This site on the target poses a mixed chemical problem. The target is a two-component LuxR family transcriptional regulator from Rhodopirellula maiorica, and the sequence here may be only one domain of it. Proteins of this family typically bind DNA through a helix-turn-helix.

Target: MLNEVDLTQYSCDWPLTSRESQVLLHIALGLSNKEIAKSLMISVETVKEHVQNILRKLGANDRTDAAVKAVRVGFID

The binding site has a greasy strip made of I27, A28 and L29 on one helix and A67, V68 and V71 on another. Charged target residues surround it: K34, R63 and R72 are basic, E35, D62 and D65 acidic. Between them, the loop around G30 exposes backbone. A binder has to bury the strip and still answer the charges.

The starting design is a 72-residue, three-helix minibinder.

Starting design: SPPLSPEEARLEAEGLAVLREAFRILDREGSDAEVERAAEKVERVIREASPLKGVVALARGVLRGLDRLRAR

Predicted structure:
Amino acid sequence: MLNEVDLTQYSCDWPLTSRESQVLLHIALGLSNKEIAKSLMISVETVKEHVQNILRKLGANDRTDAAVKAVRVGFID
Amino acid sequence: SPPLSPEEARLEAEGLAVLREAFRILDREGSDAEVERAAEKVERVIREASPLKGVVALARGVLRGLDRLRAR
């Protein structure tokens, strides 16, 4: 794991599902949506849906913002 | 994490702008010229934003992505 997420309270501290967390990790590794889709063996459309859910759940403006927020909370180092 | 100083906040904002464009180039598999220009800018982010470990970590990931496009 790139970094440990501190889940110090109820569900809203790390609101992402396991699959959404995997997608975010791949974003932080610099993978494009096509590369993420190939790596996780899902469609590009499904990756885009995960990205949209990640943005909504983290209050992020775009995937770059989401990745930096994850680093700041300790999910990614 | 402690709050960013004004200079750190400025570096973060500048770095994020570069990384946003680089991600767009990655996703659309941009031209060789776009990829080269983006890589140069991302390399600069790594050098100039060194105190901002999160920004640098993301920048290194993005640079790895741009390197994959260079190899196509």

Helix 1 supplies E12, L16, R20, F23 and D27, and the loop after it supplies E29. Helix 3 adds L58, which sits against the target's A28 and A67, and R68, which reaches E35 and the backbone of G30. Helix 2 mostly faces away from the target.

All structures and binding outcomes here are computed estimates, not measurements, and only experiments could confirm them. Each candidate is compared with the current lead, which is replaced only when a candidate is predicted to be better.

## Candidate 1: L19P/L26A/L58I

Annotation for L19P/L26A/L58I: predicted affinity-reducing, so the starting design stays the current lead. In the lead, L58 on helix 3 packs against the target's A28 and A67, while L19 and L26 on helix 1 only graze T64 and the G30/S32 loop. The model finds no reliable placement for the mutant, so its new contacts are unknown. Proline tends to break helices, which makes L19P a plausible culprit, but the three mutations are not separated.

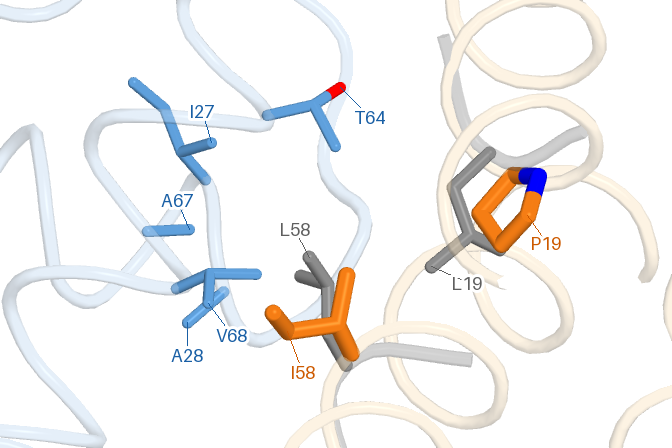
L58I and L19P laid onto the earlier design's pose, with the old side chains gray, the new ones orange and target residues I27, A28, T64, A67 and V68 blue. Throughout, dashed lines are the polar contacts of just the one model drawn; the discussion ignores those that don't recur across predictions.

## Candidate 2: A39L/L58D/G61E

If A39L/L58D/G61E is tested, it should come out far behind the current lead, which is kept. A39 on helix 2 has no steady target contact. L58 packs on the target's A28 and A67, and G61, a turn further along helix 3, lies close to A28, L29 and G30. The mutant has no trustworthy modelled pose. A likely reason is that L58D and G61E bring negative charge to a greasy surface, though their shares cannot be told apart.

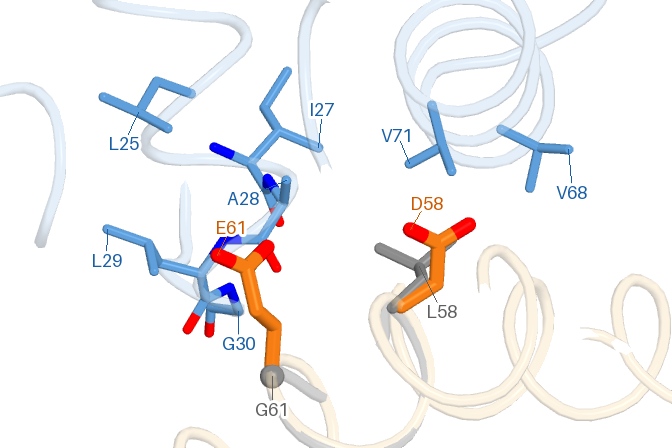
L58D and G61E laid onto the earlier design's pose, near target residues L25, I27, A28, L29, G30, V68 and V71.

## Candidate 3: E29K/I46L/G65A

Relative to the current lead, E29K/I46L/G65A is predicted to make the binder a much poorer one, and the lead stands. E29, in the loop after helix 1, forms a salt bridge with the target's K34. I46 on helix 2 makes no steady contact, and G65 on helix 3 comes near G30. No dependable pose emerges for the mutant. E29K would set lysine against lysine, a probable source of repulsion, but G65A may also contribute.

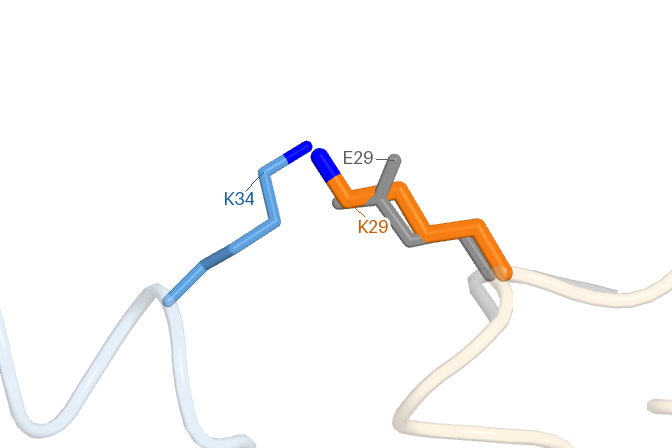
E29K laid onto the earlier design's pose, facing target residue K34.

## Candidate 4: E12V

Incorporating E12V is expected to reduce affinity by a large margin, so the lead is unchanged. E12 sits near the start of helix 1 and forms a salt bridge with the target's R72. Valine is uncharged and cannot replace that bridge. This is a single mutation, so the predicted loss belongs to position 12 alone, and the missing charge is the likeliest reason. The model is not sure where the altered binder would sit.

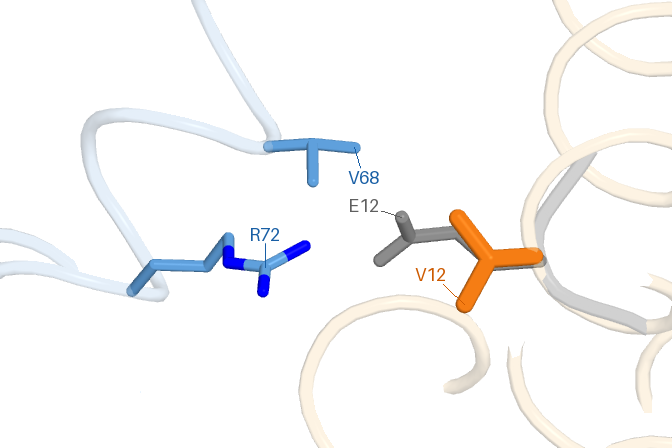
E12V laid onto the earlier design's pose, near target residues V68 and R72.

## Candidate 5: D27Q

D27Q in the binder, when compared with the current lead, produces far looser predicted binding, and the lead is retained. D27, near the end of helix 1, does two jobs: its side chain hydrogen-bonds to the backbone of the target's N33 and forms a salt bridge with R63. Glutamine is still polar, but it is longer and carries no charge. Either difference could matter, and this mutation alone does not say which. The mutant's own contacts cannot be read, because its placement is uncertain.

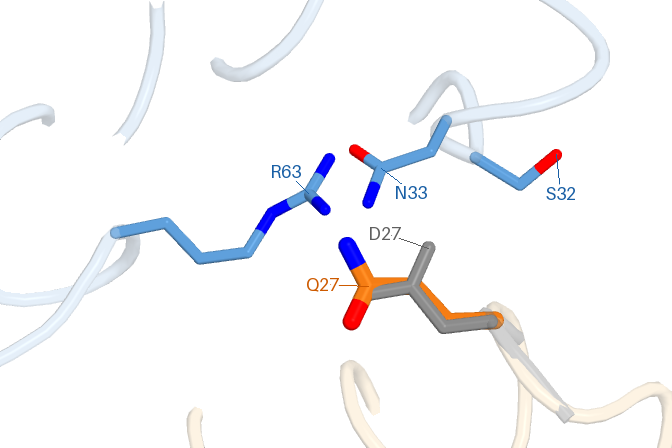
D27Q laid onto the earlier design's pose, near target residues S32, N33 and R63.

## Candidate 6: G65Y

Carrying G65Y, the complex with the target appears much less stable in the prediction than that of the current lead, which stays in place. G65 lies on helix 3 beside the target's G30, touching it only lightly. Tyrosine puts a large aromatic ring where there was no side chain at all. The probable problem is crowding against the G30 loop, although the model offers no firm pose in which to see it.

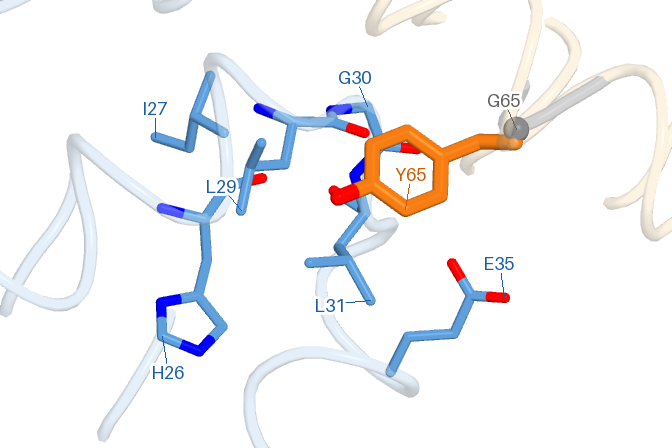
G65Y laid onto the earlier design's pose, near target residues H26, I27, L29, G30, L31 and E35.

## Candidate 7: R68H

Annotation for R68H: predicted strongly affinity-reducing, with no change of lead. R68, toward the end of helix 3, hydrogen-bonds through its side chain to the backbone of the target's G30 and pairs its positive charge with E35. Histidine is shorter and usually mostly uncharged near neutral pH, so it is likely a weak stand-in for both contacts. No confident arrangement is predicted for the mutant, so whether either contact survives is unknown.

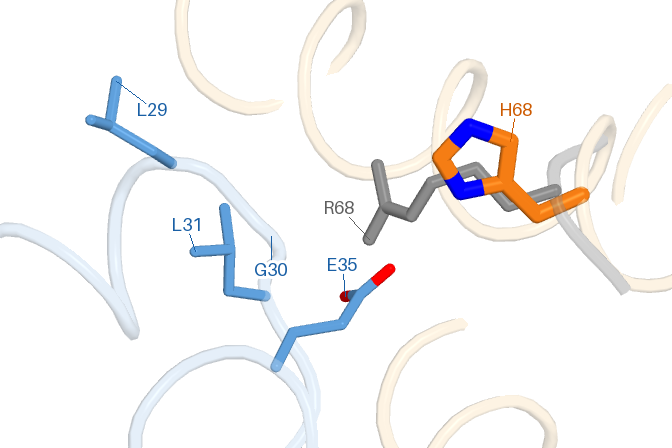
R68H, near target residues L29, G30, L31 and E35.

## Candidate 8: R68Y

If R68Y is tested, it should come out far behind the current lead, which again remains. The position is the same one, where arginine serves both the backbone of the target's G30 and the acid of E35. Tyrosine is large and can hydrogen-bond, but it has no positive charge to offer E35, and that is the simplest explanation for the predicted loss. The mutant's position on the target is not resolved.

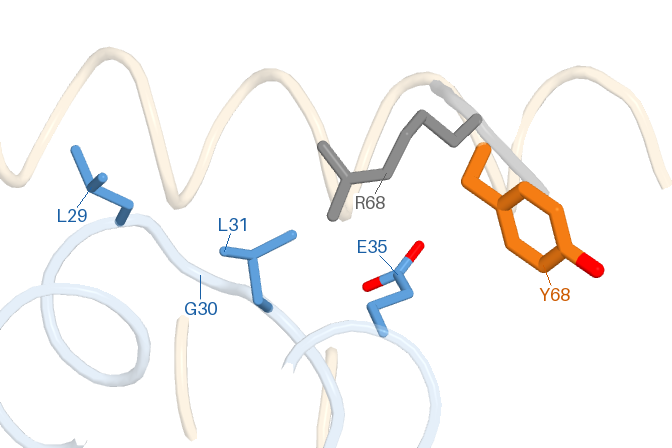
R68Y, near target residues L29, G30, L31 and E35.

## Candidate 9: L19F/E29A/G65L

Relative to the current lead, L19F/E29A/G65L is predicted to make the binder a far poorer one, so it is not carried forward. L19 on helix 1 only brushes the target's T64, E29 holds K34 by a salt bridge, and G65 sits close to G30. E29A removes the charge that meets K34, and G65L adds bulk beside the loop. Either could plausibly hurt, but the blame cannot be divided, and the pose is unreliable.

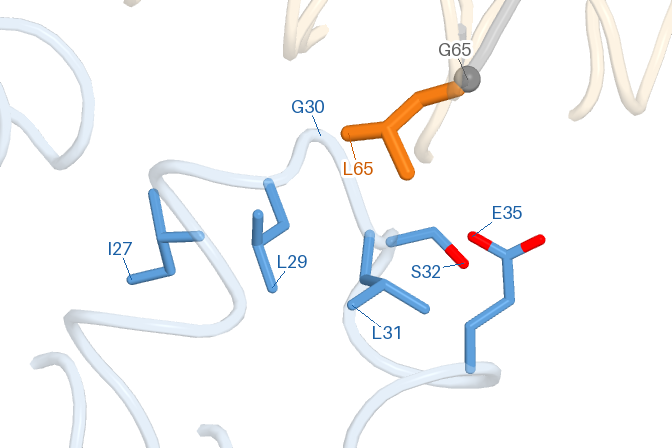
G65L laid onto the earlier design's pose, near target residues I27, L29, G30, L31, S32 and E35.

## Candidate 10: G54A/D67E

Incorporating G54A/D67E is predicted to boost affinity, and this candidate becomes the current lead. G54, early in helix 3, only skims the target's V71. As alanine it packs on V71 and R72. D67, further along the same helix, has no steady target contact as either aspartate or glutamate. The extra methyl group at 54 probably helps by covering more greasy surface, though D67E was made alongside it and its share is unknown.

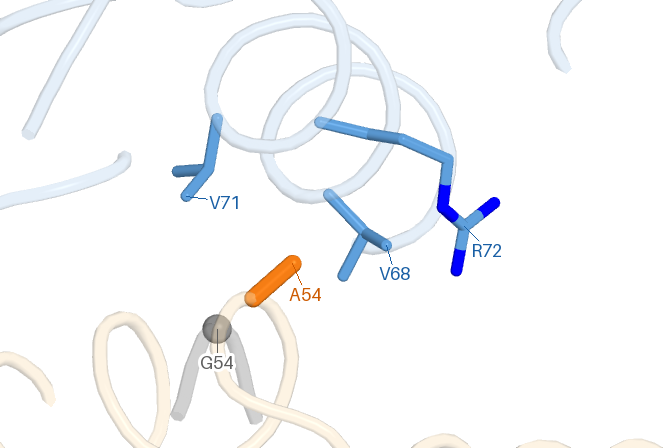
G54A, near target residues V68, V71 and R72.

## Candidate 11: D27N/E48R/A57V

D27N/E48R/A57V in the binder, when compared with the current lead, produces tighter predicted binding, and all three mutations are carried forward. N27 keeps the side-chain hydrogen bond to the backbone of the target's N33 and the packing on S32, but gives up the salt bridge to R63. F23 now packs on R63. On helix 3, V57 packs on V71, where A57 made only light contacts. Position 48, on helix 2, touches nothing steadily before or after. The larger greasy side chain at 57 may well help, but the three effects are not isolated.

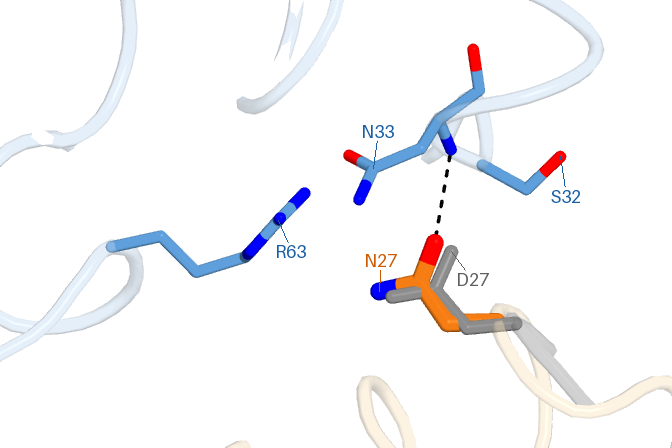
D27N, near target residues S32, N33 and R63.

## Candidate 12: N27W

Carrying N27W, the complex with the target appears far less stable in the prediction than the current lead, so N27 is kept. N27 packs on the target's S32 and hydrogen-bonds to the backbone of N33. Tryptophan is much bigger and mostly greasy, so it is probably a poor fit for a spot held by a compact polar side chain. The model cannot place the mutant with confidence.

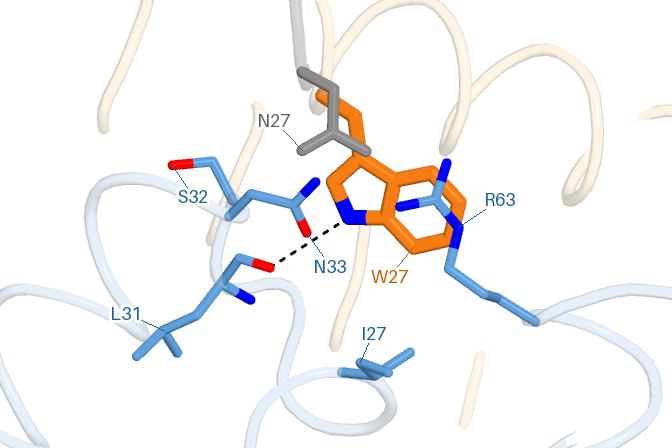
N27W, near target residues I27, L31, S32, N33 and R63.

## Candidate 13: R20I/L26I/R68N

Annotation for R20I/L26I/R68N: predicted strongly affinity-reducing, and the lead holds. R20, midway along helix 1, packs on the target's D62 and T64 and forms a salt bridge with D62. L26 barely meets G30 and S32. R68 packs on L31 as well as serving the G30 backbone and E35. Two positive charges that face target acids disappear together, a likely cause of the loss, but the mutations cannot be ranked and no clear pose is available.

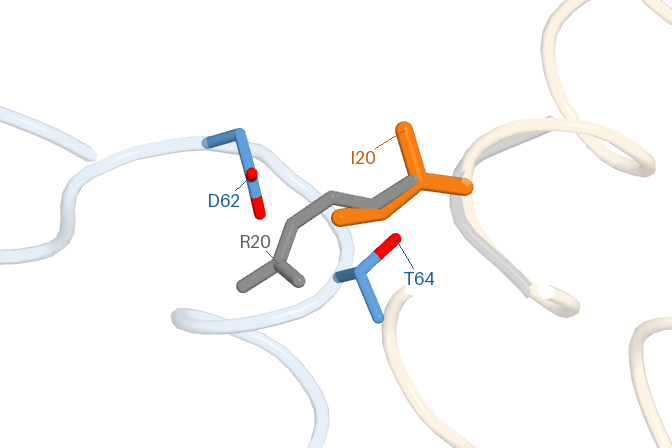
R20I laid onto the earlier design's pose, near target residues D62 and T64.

## Candidate 14: L16F/L58Y

If L16F/L58Y is tested, it should come out far behind the current lead, and neither mutation is adopted. L16 on helix 1 lightly touches the target's T64 and V68, while L58 on helix 3 packs on A28, T64 and A67. Both replacements are bulky aromatics. Too much volume at this close-packed contact is a reasonable guess, but the pair is untested separately and the pose is uncertain.

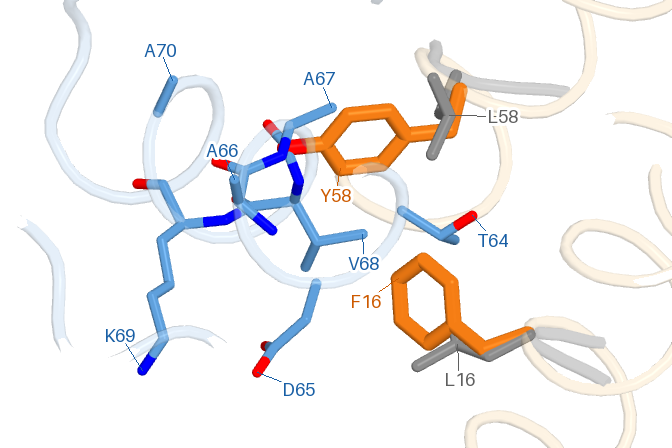
L58Y and L16F laid onto the earlier design's pose, near target residues T64, D65, A66, A67, V68, K69 and A70.

## Candidate 15: L16K

Relative to the current lead, L16K is predicted to make the binder a better one, and it becomes the new lead. L16 makes only slight contact with the target's T64 and V68. K16 packs on T64, D65 and V68 and adds a salt bridge with D65. R20 stops packing on T64 but keeps its bridge to D62. As the only mutation, L16K owns this predicted gain, most likely through its positive charge meeting D65.

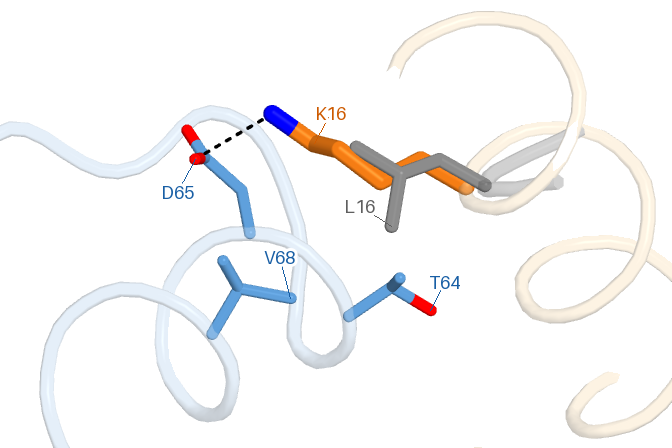
L16K, near target residues T64, D65 and V68.

## Candidate 16: L58A

Incorporating L58A is predicted to reduce affinity sharply, so L58 stays. Here the model does give contacts to compare. L58 packs on the target's A28, T64 and A67, whereas A58 merely grazes A67 and V68. L19 picks up packing on T64, which evidently does not compensate. The mutation is on its own, so the loss can be assigned to position 58, and the likely reason is the smaller greasy side chain.

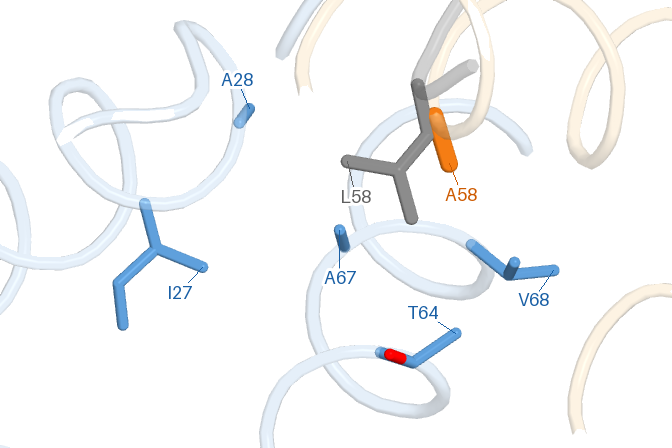
L58A, near target residues I27, A28, T64, A67 and V68.

## Candidate 17: R20S/G61Y

R20S/G61Y in the binder, when compared with the current lead, produces roughly equivalent predicted binding, so the lead is not replaced. R20 gives up its salt bridge with the target's D62. S20 hydrogen-bonds to D62 and T64 instead, and its backbone also bonds to T64. G61, which only skims A28, L29 and G30, becomes a tyrosine that packs on L29 and I76 and hydrogen-bonds to the backbone of D77. N27 also packs on N33. Losses and gains may offset each other, but the pair does not show how much each contributes.

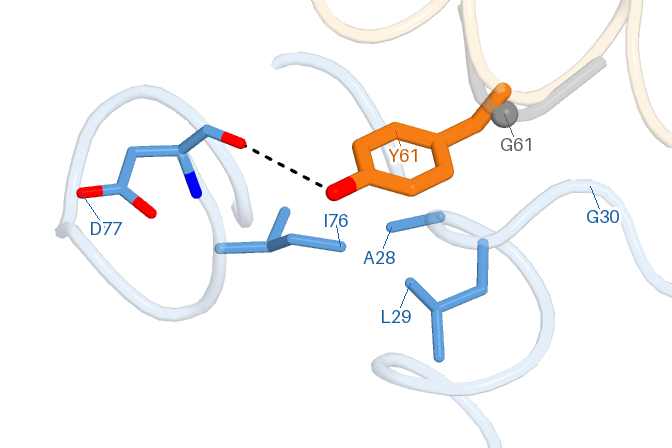
G61Y, near target residues A28, L29, G30, I76 and D77.

## Candidate 18: E12P/R68Q

Carrying E12P/R68Q, the complex with the target appears far less stable in the prediction than the current lead, which remains. E12 bridges to the target's R72, and R68 bridges to E35 while hydrogen-bonding to the backbone of G30. Neither proline nor glutamine carries a charge, so both salt bridges are lost in principle. That probably explains much of the drop, although the split is unknown and the mutant's pose is unsettled.

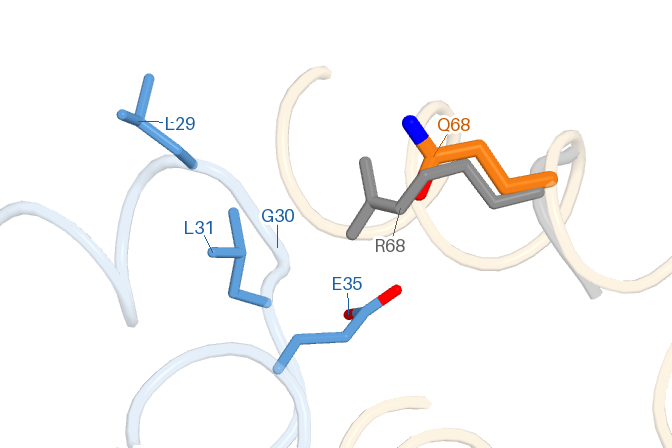
R68Q laid onto the earlier design's pose, near target residues L29, G30, L31 and E35.

## Candidate 19: F23P/N27K/L58E

Annotation for F23P/N27K/L58E: predicted strongly affinity-reducing, with the lead unchanged. F23 on helix 1 packs on the target's I27 and R63, N27 holds S32 and the backbone of N33, and L58 covers A28, T64 and A67. The set takes away two greasy side chains and puts a positive charge at 27, not far from R63. Any of these could be harmful, and with no reliable pose the contacts cannot settle it.

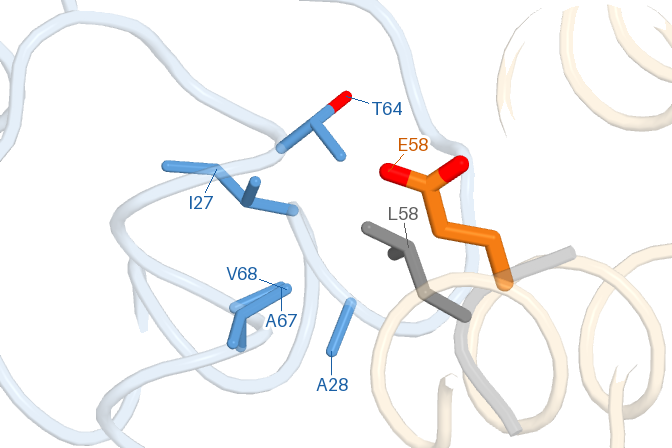
L58E, near target residues I27, A28, T64, A67 and V68.

## Where the design ends up

The overall best is the L16K candidate, which also carries G54A, D67E, D27N, E48R and A57V. It is predicted to be far better than the starting design.

Final design: SPPLSPEEARLEAEGKAVLREAFRILNREGSDAEVERAAEKVERVIRRASPLKAVVVLARGVLRGLERLRAR

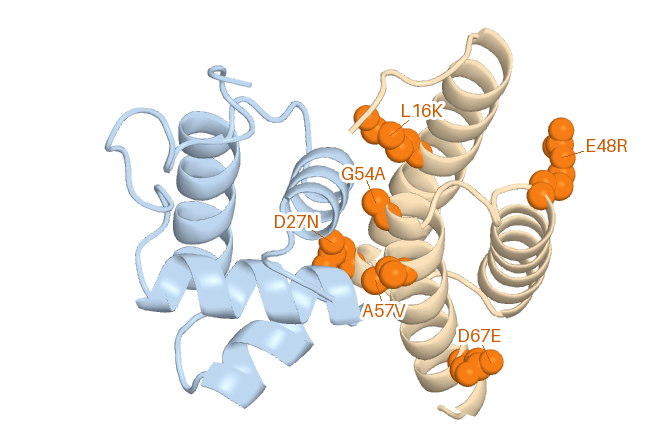
The whole final complex, with the target pale blue, the binder pale orange and the side chains that differ from the start shown as orange spheres.

## What this target wants from a binder

The predictions favor a greasy core on helix 3 with matched charges around it. Position 58 carries the core and wants leucine: alanine alone is predicted to cost a great deal, and isoleucine, aspartate, tyrosine and glutamate all appear in losing combinations. Small greasy side chains at 54 and 57 suit the nearby V71, though each arrived with other mutations. F23 adds packing on I27 and R63, and its only replacement, proline, was tried in company.

Around the core, the predictions favor charges opposite to the target's own. An acid at 12 meets R72, lysine at 16 meets D65, and arginine at 68 meets both E35 and the G30 backbone. Every replacement tried at 12 and 68 is predicted to lose badly, including single mutations at each. An acid at 29 facing K34 looks useful, but it was only changed alongside other positions. Arginine at 20 pairs with D62, yet serine there came out level when G61Y accompanied it, so that charge may be negotiable.

Position 27 wants a compact polar side chain that reaches the N33 backbone. Asparagine works in the lead without the R63 salt bridge, while glutamine and tryptophan are each predicted to fail alone.

What to avoid is bulk at 65, where tyrosine alone is costly and glycine is the safe choice, and acids against the greasy strip. Proline within helix 1 is also a poor bet, though it was never tested by itself.